The target was a DUF424 domain-containing protein, possibly just one domain of it: MPQLRIRHTQGETLVTICDEELIGEKFEEGELKLEVKNSFYEGKEASVEECINALKEATIANLVGSIVKHAIKAQIINPKNVLRIQDVPHAQMARL

The binder began as this nanobody (VHH): QLQLVESGGGLVQPGGSLRLSCAASGFTFSLFNMAWVRQPHGKGLEYIATILFFGSQTWYSDSVKGRFTISRDNAKNTLYLQMNSLKPEDTAMYYCAKTSLSGGPFGDIDYKGQGTQVTVSS

Structure prediction before any mutation:
């Protein structure tokens, strides 16, 4: 199940979504390093639908894992902006 | 060797403009989000602007929104900050930063340069 966390910080709505099993892991490939810190990603268990609804309200988003494909299908994330580190998908979004 | 070299700082009067540049080398610039952070004398670092690696999405702190513009040229490995309508409270050391893919709301700083001083004074 995805872990969903919503925060209001510096006038932004920050949404982080990560697969539960990836929390606390580190991934490295070439120059890319992704550390899935508990303090940043740990949140509440949420459905894909709940995650997509939260992303529609986000001004900043940080996504790791299976949610990325769903965000692409929902046209929230451009597939050209997805990075893969040891096959773990990662995407970010910021709205003006 | 990884390097970020800031330039373009200086002394300017209130209401003036400056354009900061950051020359990046030693890493594949187009893979990473970049930021400008600043440190007023005797204070902590403040994130002021962030630009995502693909160049079309940006974020600004409320303190600079509408006055500053971050941009990047991935072909030249260069990050820019256009600063308009400068105020005395913008006086600080300005750093170019390569940020991590994870960590805090705007990513942890993997590396920052030596900085360029901006002083806004009559």
């Amino acid at each position: 199940m995805p872990q969903l966390r919503i925060r209001h910080t510096q006038g932004e709505t920050l949404v982080t979504i990560c697969d539960e099993e990836l929390i606390g892991e580190k991934f490295e490939e070439g120059e890319l390093k992704l550390e899935v810190k508990n303090s940043f990603y740990e949140g509440k268990e949420a459905s894909v639908e709940e995650c997509i609804n939260a992303l529609k309200e986000a001004t900043i988003a940080n996504l790791v894992g299976s949610i990325v494909k769903h965000a692409i299908k929902a046209q929230i994330i451009n597939p050209k902006n997805v990075l893969r580190i040891q096959d773990v998908p990662h995407a970010q979004m910021a709205r003006l | 060797q990884l390097q970020l070299v800031e330039s373009g700082g200086g002394l300017v009067q209130p209401g003036g403009s400056l354009r900061l540049s950051c020359a990046a080398s030693g890493f594949t610039f187009s893979l990473f989000n970049m930021a400008w952070v600043r440190q007023p004398h005797g204070k902590g670092l403040e994130y002021i602007a962030t630009i995502l690696f693909f160049g079309s999405q940006t974020w600004y702190s409320d303190s600079v929104k509408g006055r500053f513009t971050i941009s990047r040229d991935n072909a030249k490995n260069t990050l820019y900050l256009q600063m308009n309508s400068l105020k005395p409270e913008d006086t600080a050391m300005y750093y170019c930063a390569k940020t991590s893919l994870s960590g805090g709301p705007f990513g942890d700083i993997d590396y920052k340069g030596q900085g360029t001083q901006v002083t806004v004074s009559s």

The site lay mostly on the target's strands, where hydrophobic Leu32, Ile60, Leu83, Met93 and Ala94 mingled with polar Lys33, Glu35, His90 and Gln92. Loops supplied Glu31, Lys37 and Asn81, and a helix added Phe40. Residues are numbered sequentially along each chain, without an antibody scheme. Every structure and binding outcome here was computed, not measured.

The starting nanobody, which could not be placed reliably on the target, served as the first reference, the design to beat. Round 1 tried L101E, replacing a leucine with no assignable contacts. The variant ranked lower. Its placement was also uncertain, leaving no structural explanation.

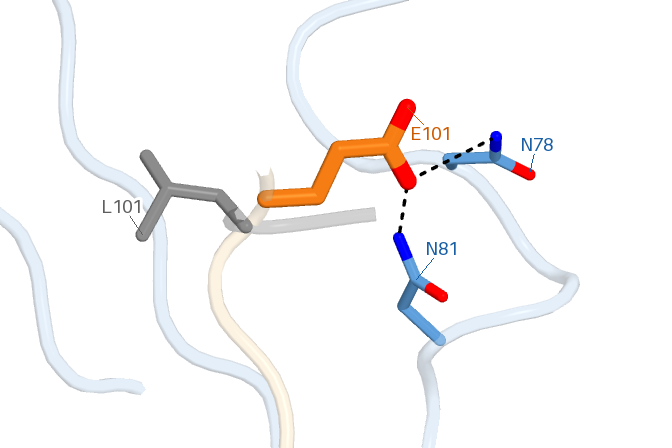
L101E near target Asn78 and Asn81, with the old binder laid onto the new pose; in close-ups the old side chain is gray, the new one orange and target residues blue. Only one of the repeated predictions is pictured each time, with dashes for its possible hydrogen bonds; the text counts only contacts that most of the models share.

In round 2, S102F swapped a small polar residue, its partners likewise unknown, for an aromatic one. Predicted affinity decreased, and again no trustworthy pose emerged.

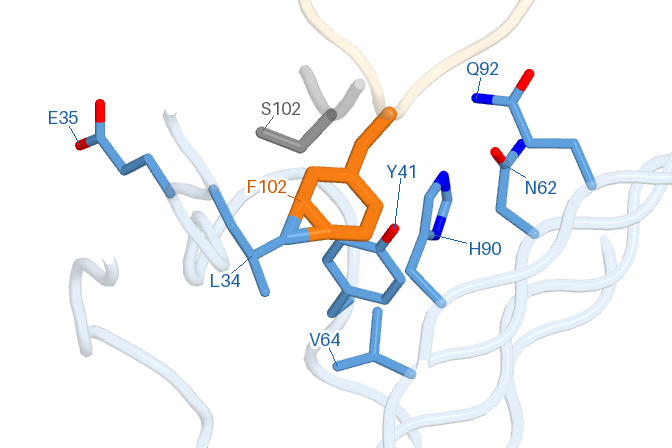
S102F among target Leu34, Glu35, Tyr41 and His90.

Round 3 applied T58A/L101P/F106Y to the still unplaced starting design. The predicted effect was positive, and this became the reference. The binder now had a defined pose: its Pro101 rested against target Lys33 and His90, its Tyr106 met target Ile60, and its Ala58 grazed target Ala94 and Leu96. Proline may have helped by stiffening the loop, but no substitution could be credited alone.

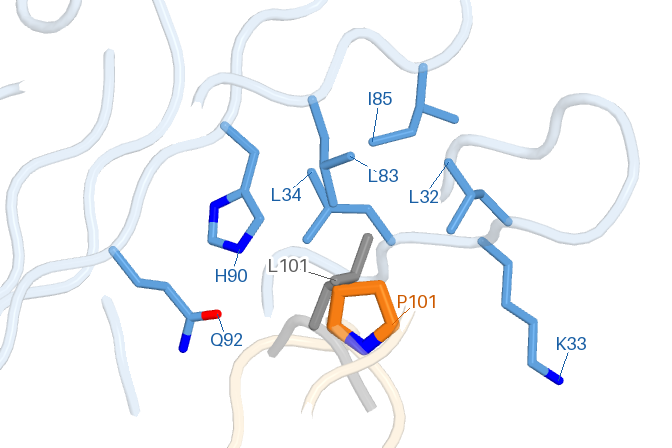
L101P with target Lys33, Leu83, His90 and Gln92.

Round 4 brought S30E/F32Y/Q57N. Binder Ser30 had no consistent partner, Phe32 lay against target Glu31 and Leu32, and binder Gln57 hydrogen-bonded to the backbone of target Ala94. The design ranked far lower and lost its defined pose. The shorter asparagine may have fallen short of that backbone, or the tyrosine hydroxyl may have been awkward to bury.

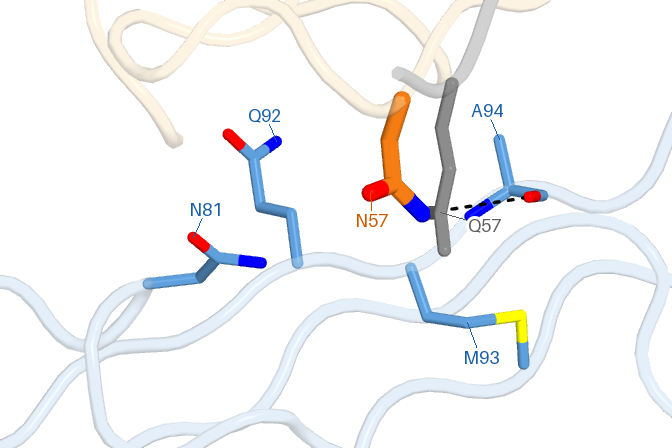
Q57N beside target Gln92, Met93 and Ala94.

F54M, in round 5, replaced a ring that leaned on target Asn81. Predicted affinity decreased. Methionine only brushed target Lys80 and Asn81, although binder Ser56 gained a hydrogen bond to the latter. A flat ring probably covered this patch better than a flexible chain.

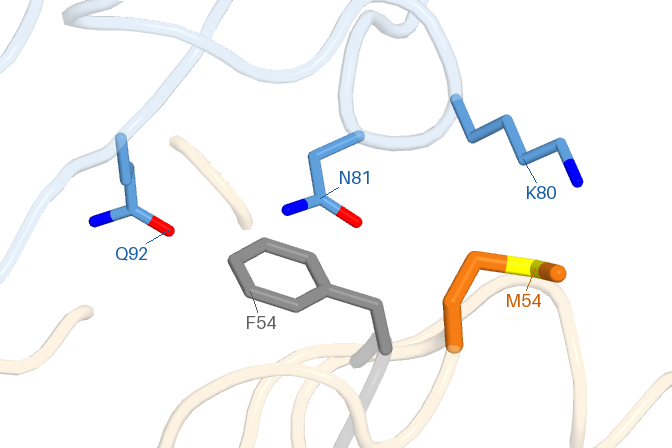
F54M with target Lys80, Asn81 and Gln92.

Round 6 tested T28K, at a threonine that hydrogen-bonded to target Glu31 through both backbone and side chain. The predicted effect was negative. Lysine kept only the backbone bond, suggesting that a short, well-placed hydroxyl was worth more than a complementary charge on a long, mobile chain.

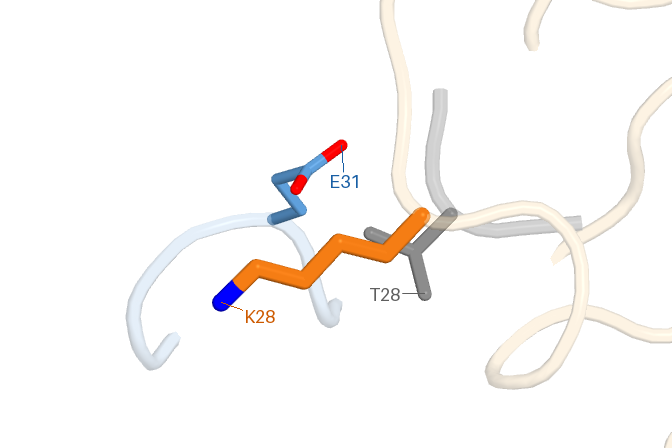
T28K next to target Glu31.

Round 7 combined F27L/F53A/G103P. Binder Phe53 sat against target Asn81 and Leu83, while the other two made glancing contacts, Phe27 with target Glu31 and Gly103 with target Glu35, Phe40 and Tyr41. Predicted affinity decreased sharply, and the pose became uncertain. Lost aromatic packing or a loop constrained by proline could each have contributed.

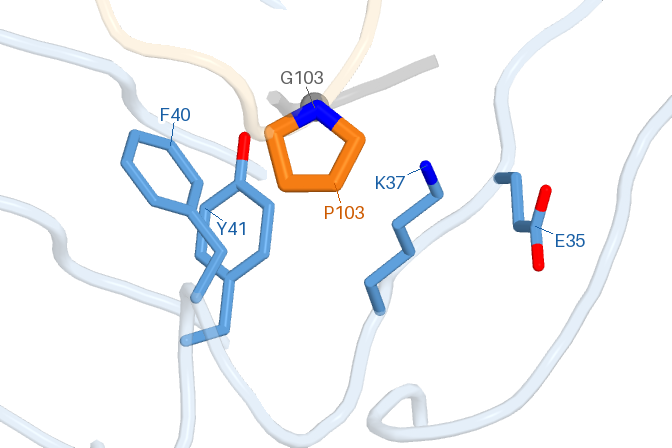
G103P near target Glu35, Lys37, Phe40 and Tyr41.

N33I/S100D/G104Y followed in round 8. Binder Asn33 hydrogen-bonded to target Gln92, and binder Ser100 and Gly104 skimmed target Lys33 and Phe40, respectively. This variant ranked far lower and could not be placed reliably. Isoleucine cannot form a side-chain hydrogen bond, one plausible cost alongside the added charge and bulk.

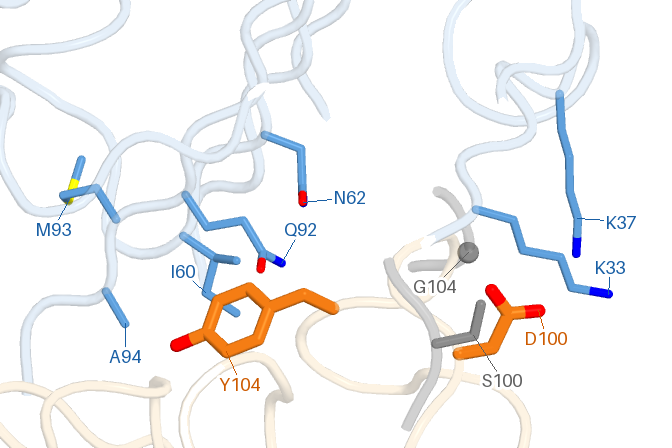
G104Y and S100D laid onto the earlier design's pose, with target Lys33, Lys37, Ile60 and Gln92.

Round 9 made the single substitution F53V, at the ring touching target Asn81 and Leu83. It ranked lower, with no dependable pose. Valine, though hydrophobic, was probably too short to span those residues.

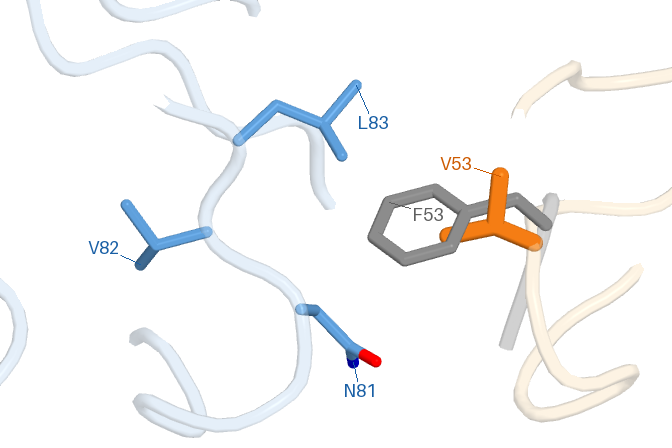
F53V with target Asn81, Val82 and Leu83.

In round 10, F53L replaced the same ring with leucine. The predicted effect was negative. Leucine held on to target Leu83 but no longer packed against Asn81, so the position appeared to need the reach and breadth of phenylalanine.

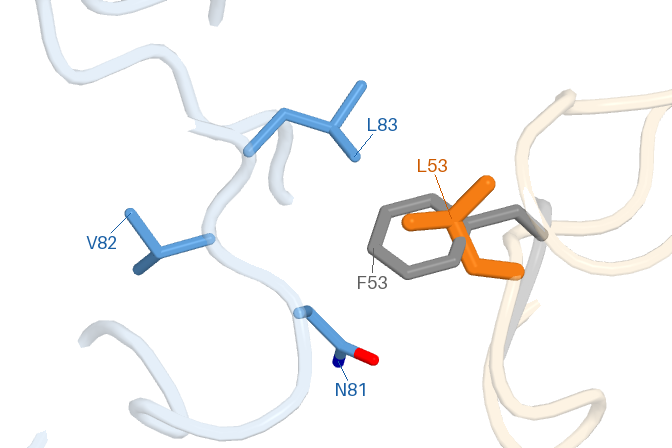
F53L beside target Asn81, Val82 and Leu83.

Round 11 introduced L31I/L52D/F54L. Binder Leu31 lightly touched target Glu31, Leu32 and Leu83, while binder Leu52 and Phe54 rested on target Gln92 and Asn81, respectively. Predicted affinity decreased, and the placement became unreliable. Burying aspartate's charge may have been costly, though the other substitutions could also have disturbed the packing.

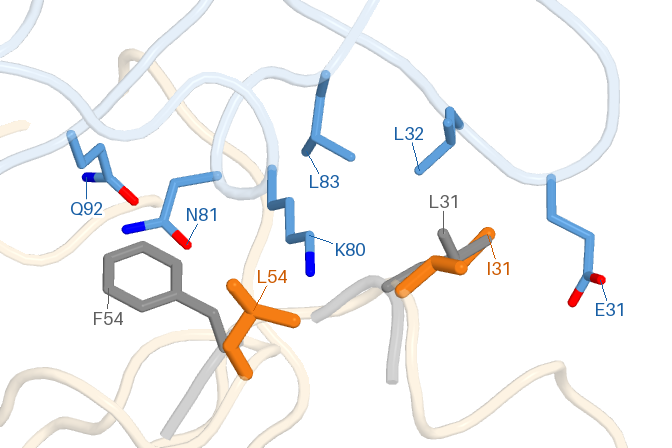
F54L and L31I with target Glu31, Leu32, Asn81 and Leu83.

P101R, in round 12, replaced the proline lying against target Lys33 and His90. Predicted affinity increased greatly, making this the new reference. Arginine packed against target Leu83 and His90 and hydrogen-bonded to Gln92, although binder Pro105 lost its packing on target Phe40. Arginine's long hydrocarbon stem and polar tip likely suited this mixed patch, offering a side-chain hydrogen bond that neither leucine nor proline could. Glutamate, tried here before a pose was established, is shorter and oppositely charged.

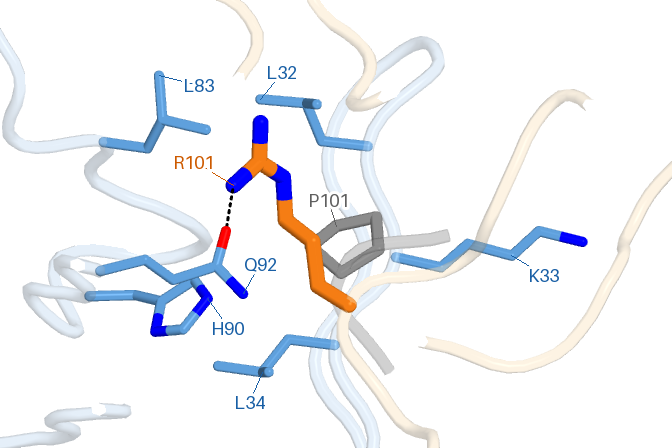
P101R among target Lys33, Leu83, His90 and Gln92.

Round 13 tried G104Y alone, at a glycine just within reach of target Phe40. The design ranked far lower, even though tyrosine packed against target Thr9, Leu14 and Phe40. Those contacts did not explain the result; perhaps the loop needed glycine's backbone freedom.

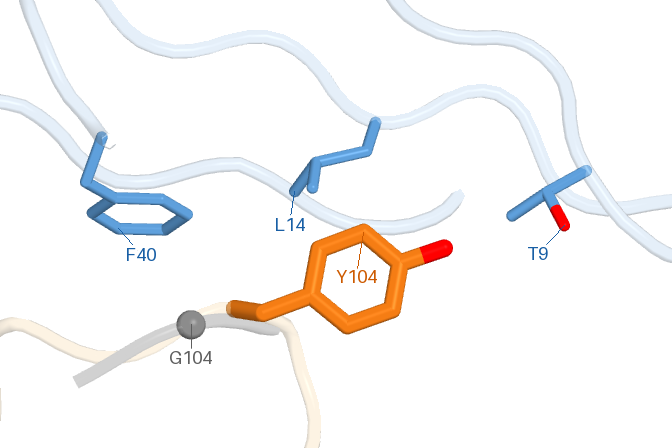
G104Y with target Thr9, Leu14 and Phe40.

Round 14 made F32N/L52H/D108M. Binder Phe32 covered target Glu31 and Leu32, binder Leu52 met target Gln92 and Met93, and binder Asp108 formed a salt bridge with target Lys37. The predicted effect was strongly negative, and no clear pose remained. Making two packing residues polar while removing a charge pair presumably cost too much, though the shares could not be separated.

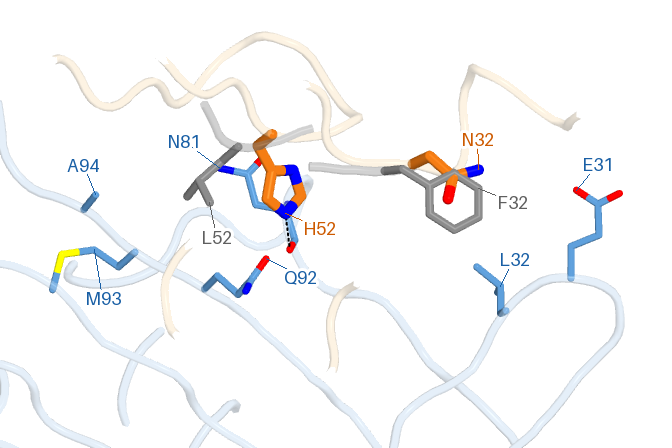
L52H and F32N near target Glu31, Leu32, Gln92 and Met93.

In round 15, G103Y changed another glycine that grazed target Phe40. Predicted affinity decreased steeply. Tyrosine lay against target Lys37, and binder Ser102 lost its hydrogen bond to the backbone of target Glu35. Making room for the ring may have pulled the loop off that strand.

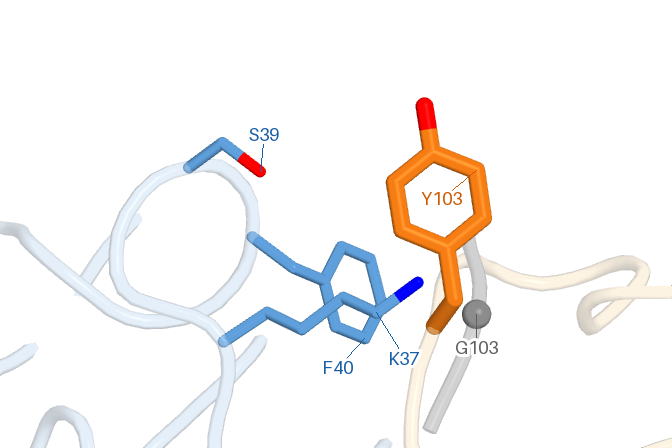
G103Y with target Lys37, Ser39 and Phe40.

Round 16 tested W59I, where tryptophan packed against target Ile60 and Ala94. The variant ranked higher and became the reference. Isoleucine kept both partners, and binder Pro105 gained packing on target Ile60. The smaller hydrophobic side chain may have let the neighboring loop settle closer.

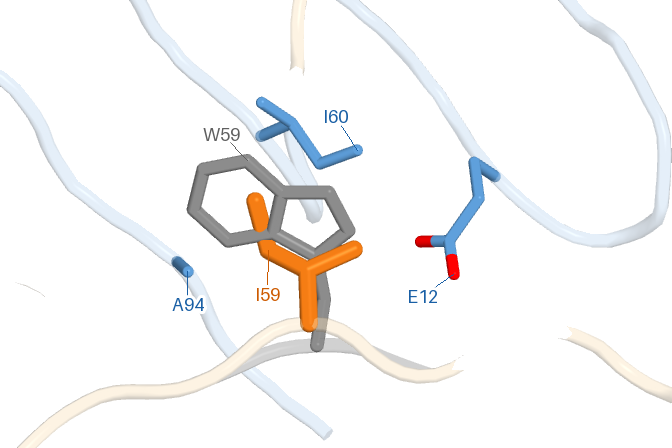
W59I beside target Glu12, Ile60 and Ala94.

Y106F, in round 17, restored the starting residue where tyrosine by now had no persistent target contact. Predicted affinity was essentially unchanged, and the reference stayed. Phenylalanine packed against target Ile60, Gln92, Met93 and Ala94. Binder Arg101 added packing on target Leu32 and a hydrogen bond to His90, binder Ser102 bonded to the backbone of target Lys33, and binder Ile59 lost target Ala94. Why the added contacts brought no net gain was unclear.

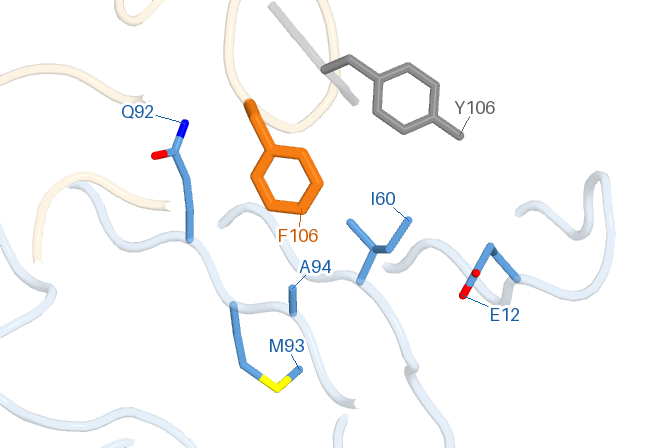
Y106F among target Ile60, Gln92, Met93 and Ala94.

The best design was therefore that of round 16, carrying T58A/W59I/L101R/F106Y. It ranked far higher than the start and had a confidently predicted interface.

Its sequence was: QLQLVESGGGLVQPGGSLRLSCAASGFTFSLFNMAWVRQPHGKGLEYIATILFFGSQAIYSDSVKGRFTISRDNAKNTLYLQMNSLKPEDTAMYYCAKTSRSGGPYGDIDYKGQGTQVTVSS

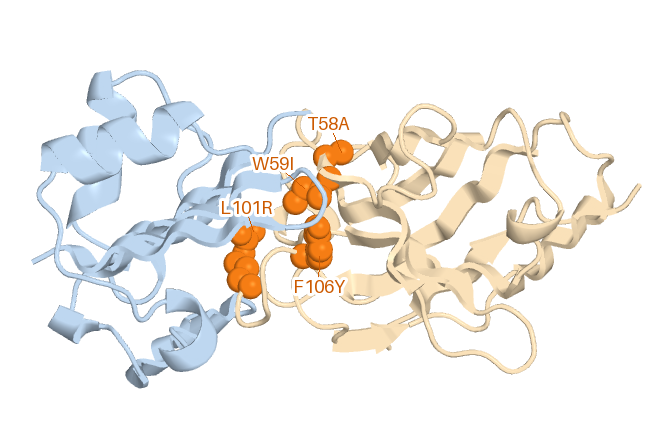
The whole final complex, with the target pale blue, the binder pale orange and side chains that differ from the start as orange spheres.

Against this target, the predictions most clearly favored arginine at binder position 101, reaching target Leu83, His90 and Gln92, and a compact hydrophobic residue at 59, over target Ile60 and Ala94. They also favored keeping phenylalanines at binder positions 53 and 54, around target Asn81, and threonine at 28, bonded to target Glu31. Binder position 106 accepted tyrosine or phenylalanine.

Other modelled contacts were less directly tested. Binder Leu31, Phe32, Leu52, Tyr60 and Pro105 supplied packing, and Asn33, Gln57 and Ser102 supplied hydrogen bonds, the last two to the target's backbone. Binder Lys65 and Asp108 formed salt bridges with target Glu12 and Lys37, respectively.

The predictions disfavored replacing the binder's rings at 53 and 54 with aliphatic chains, trading its Thr28 hydroxyl for a charge, and putting bulky rings in place of its Gly103 or Gly104, even when those rings touched more of the target.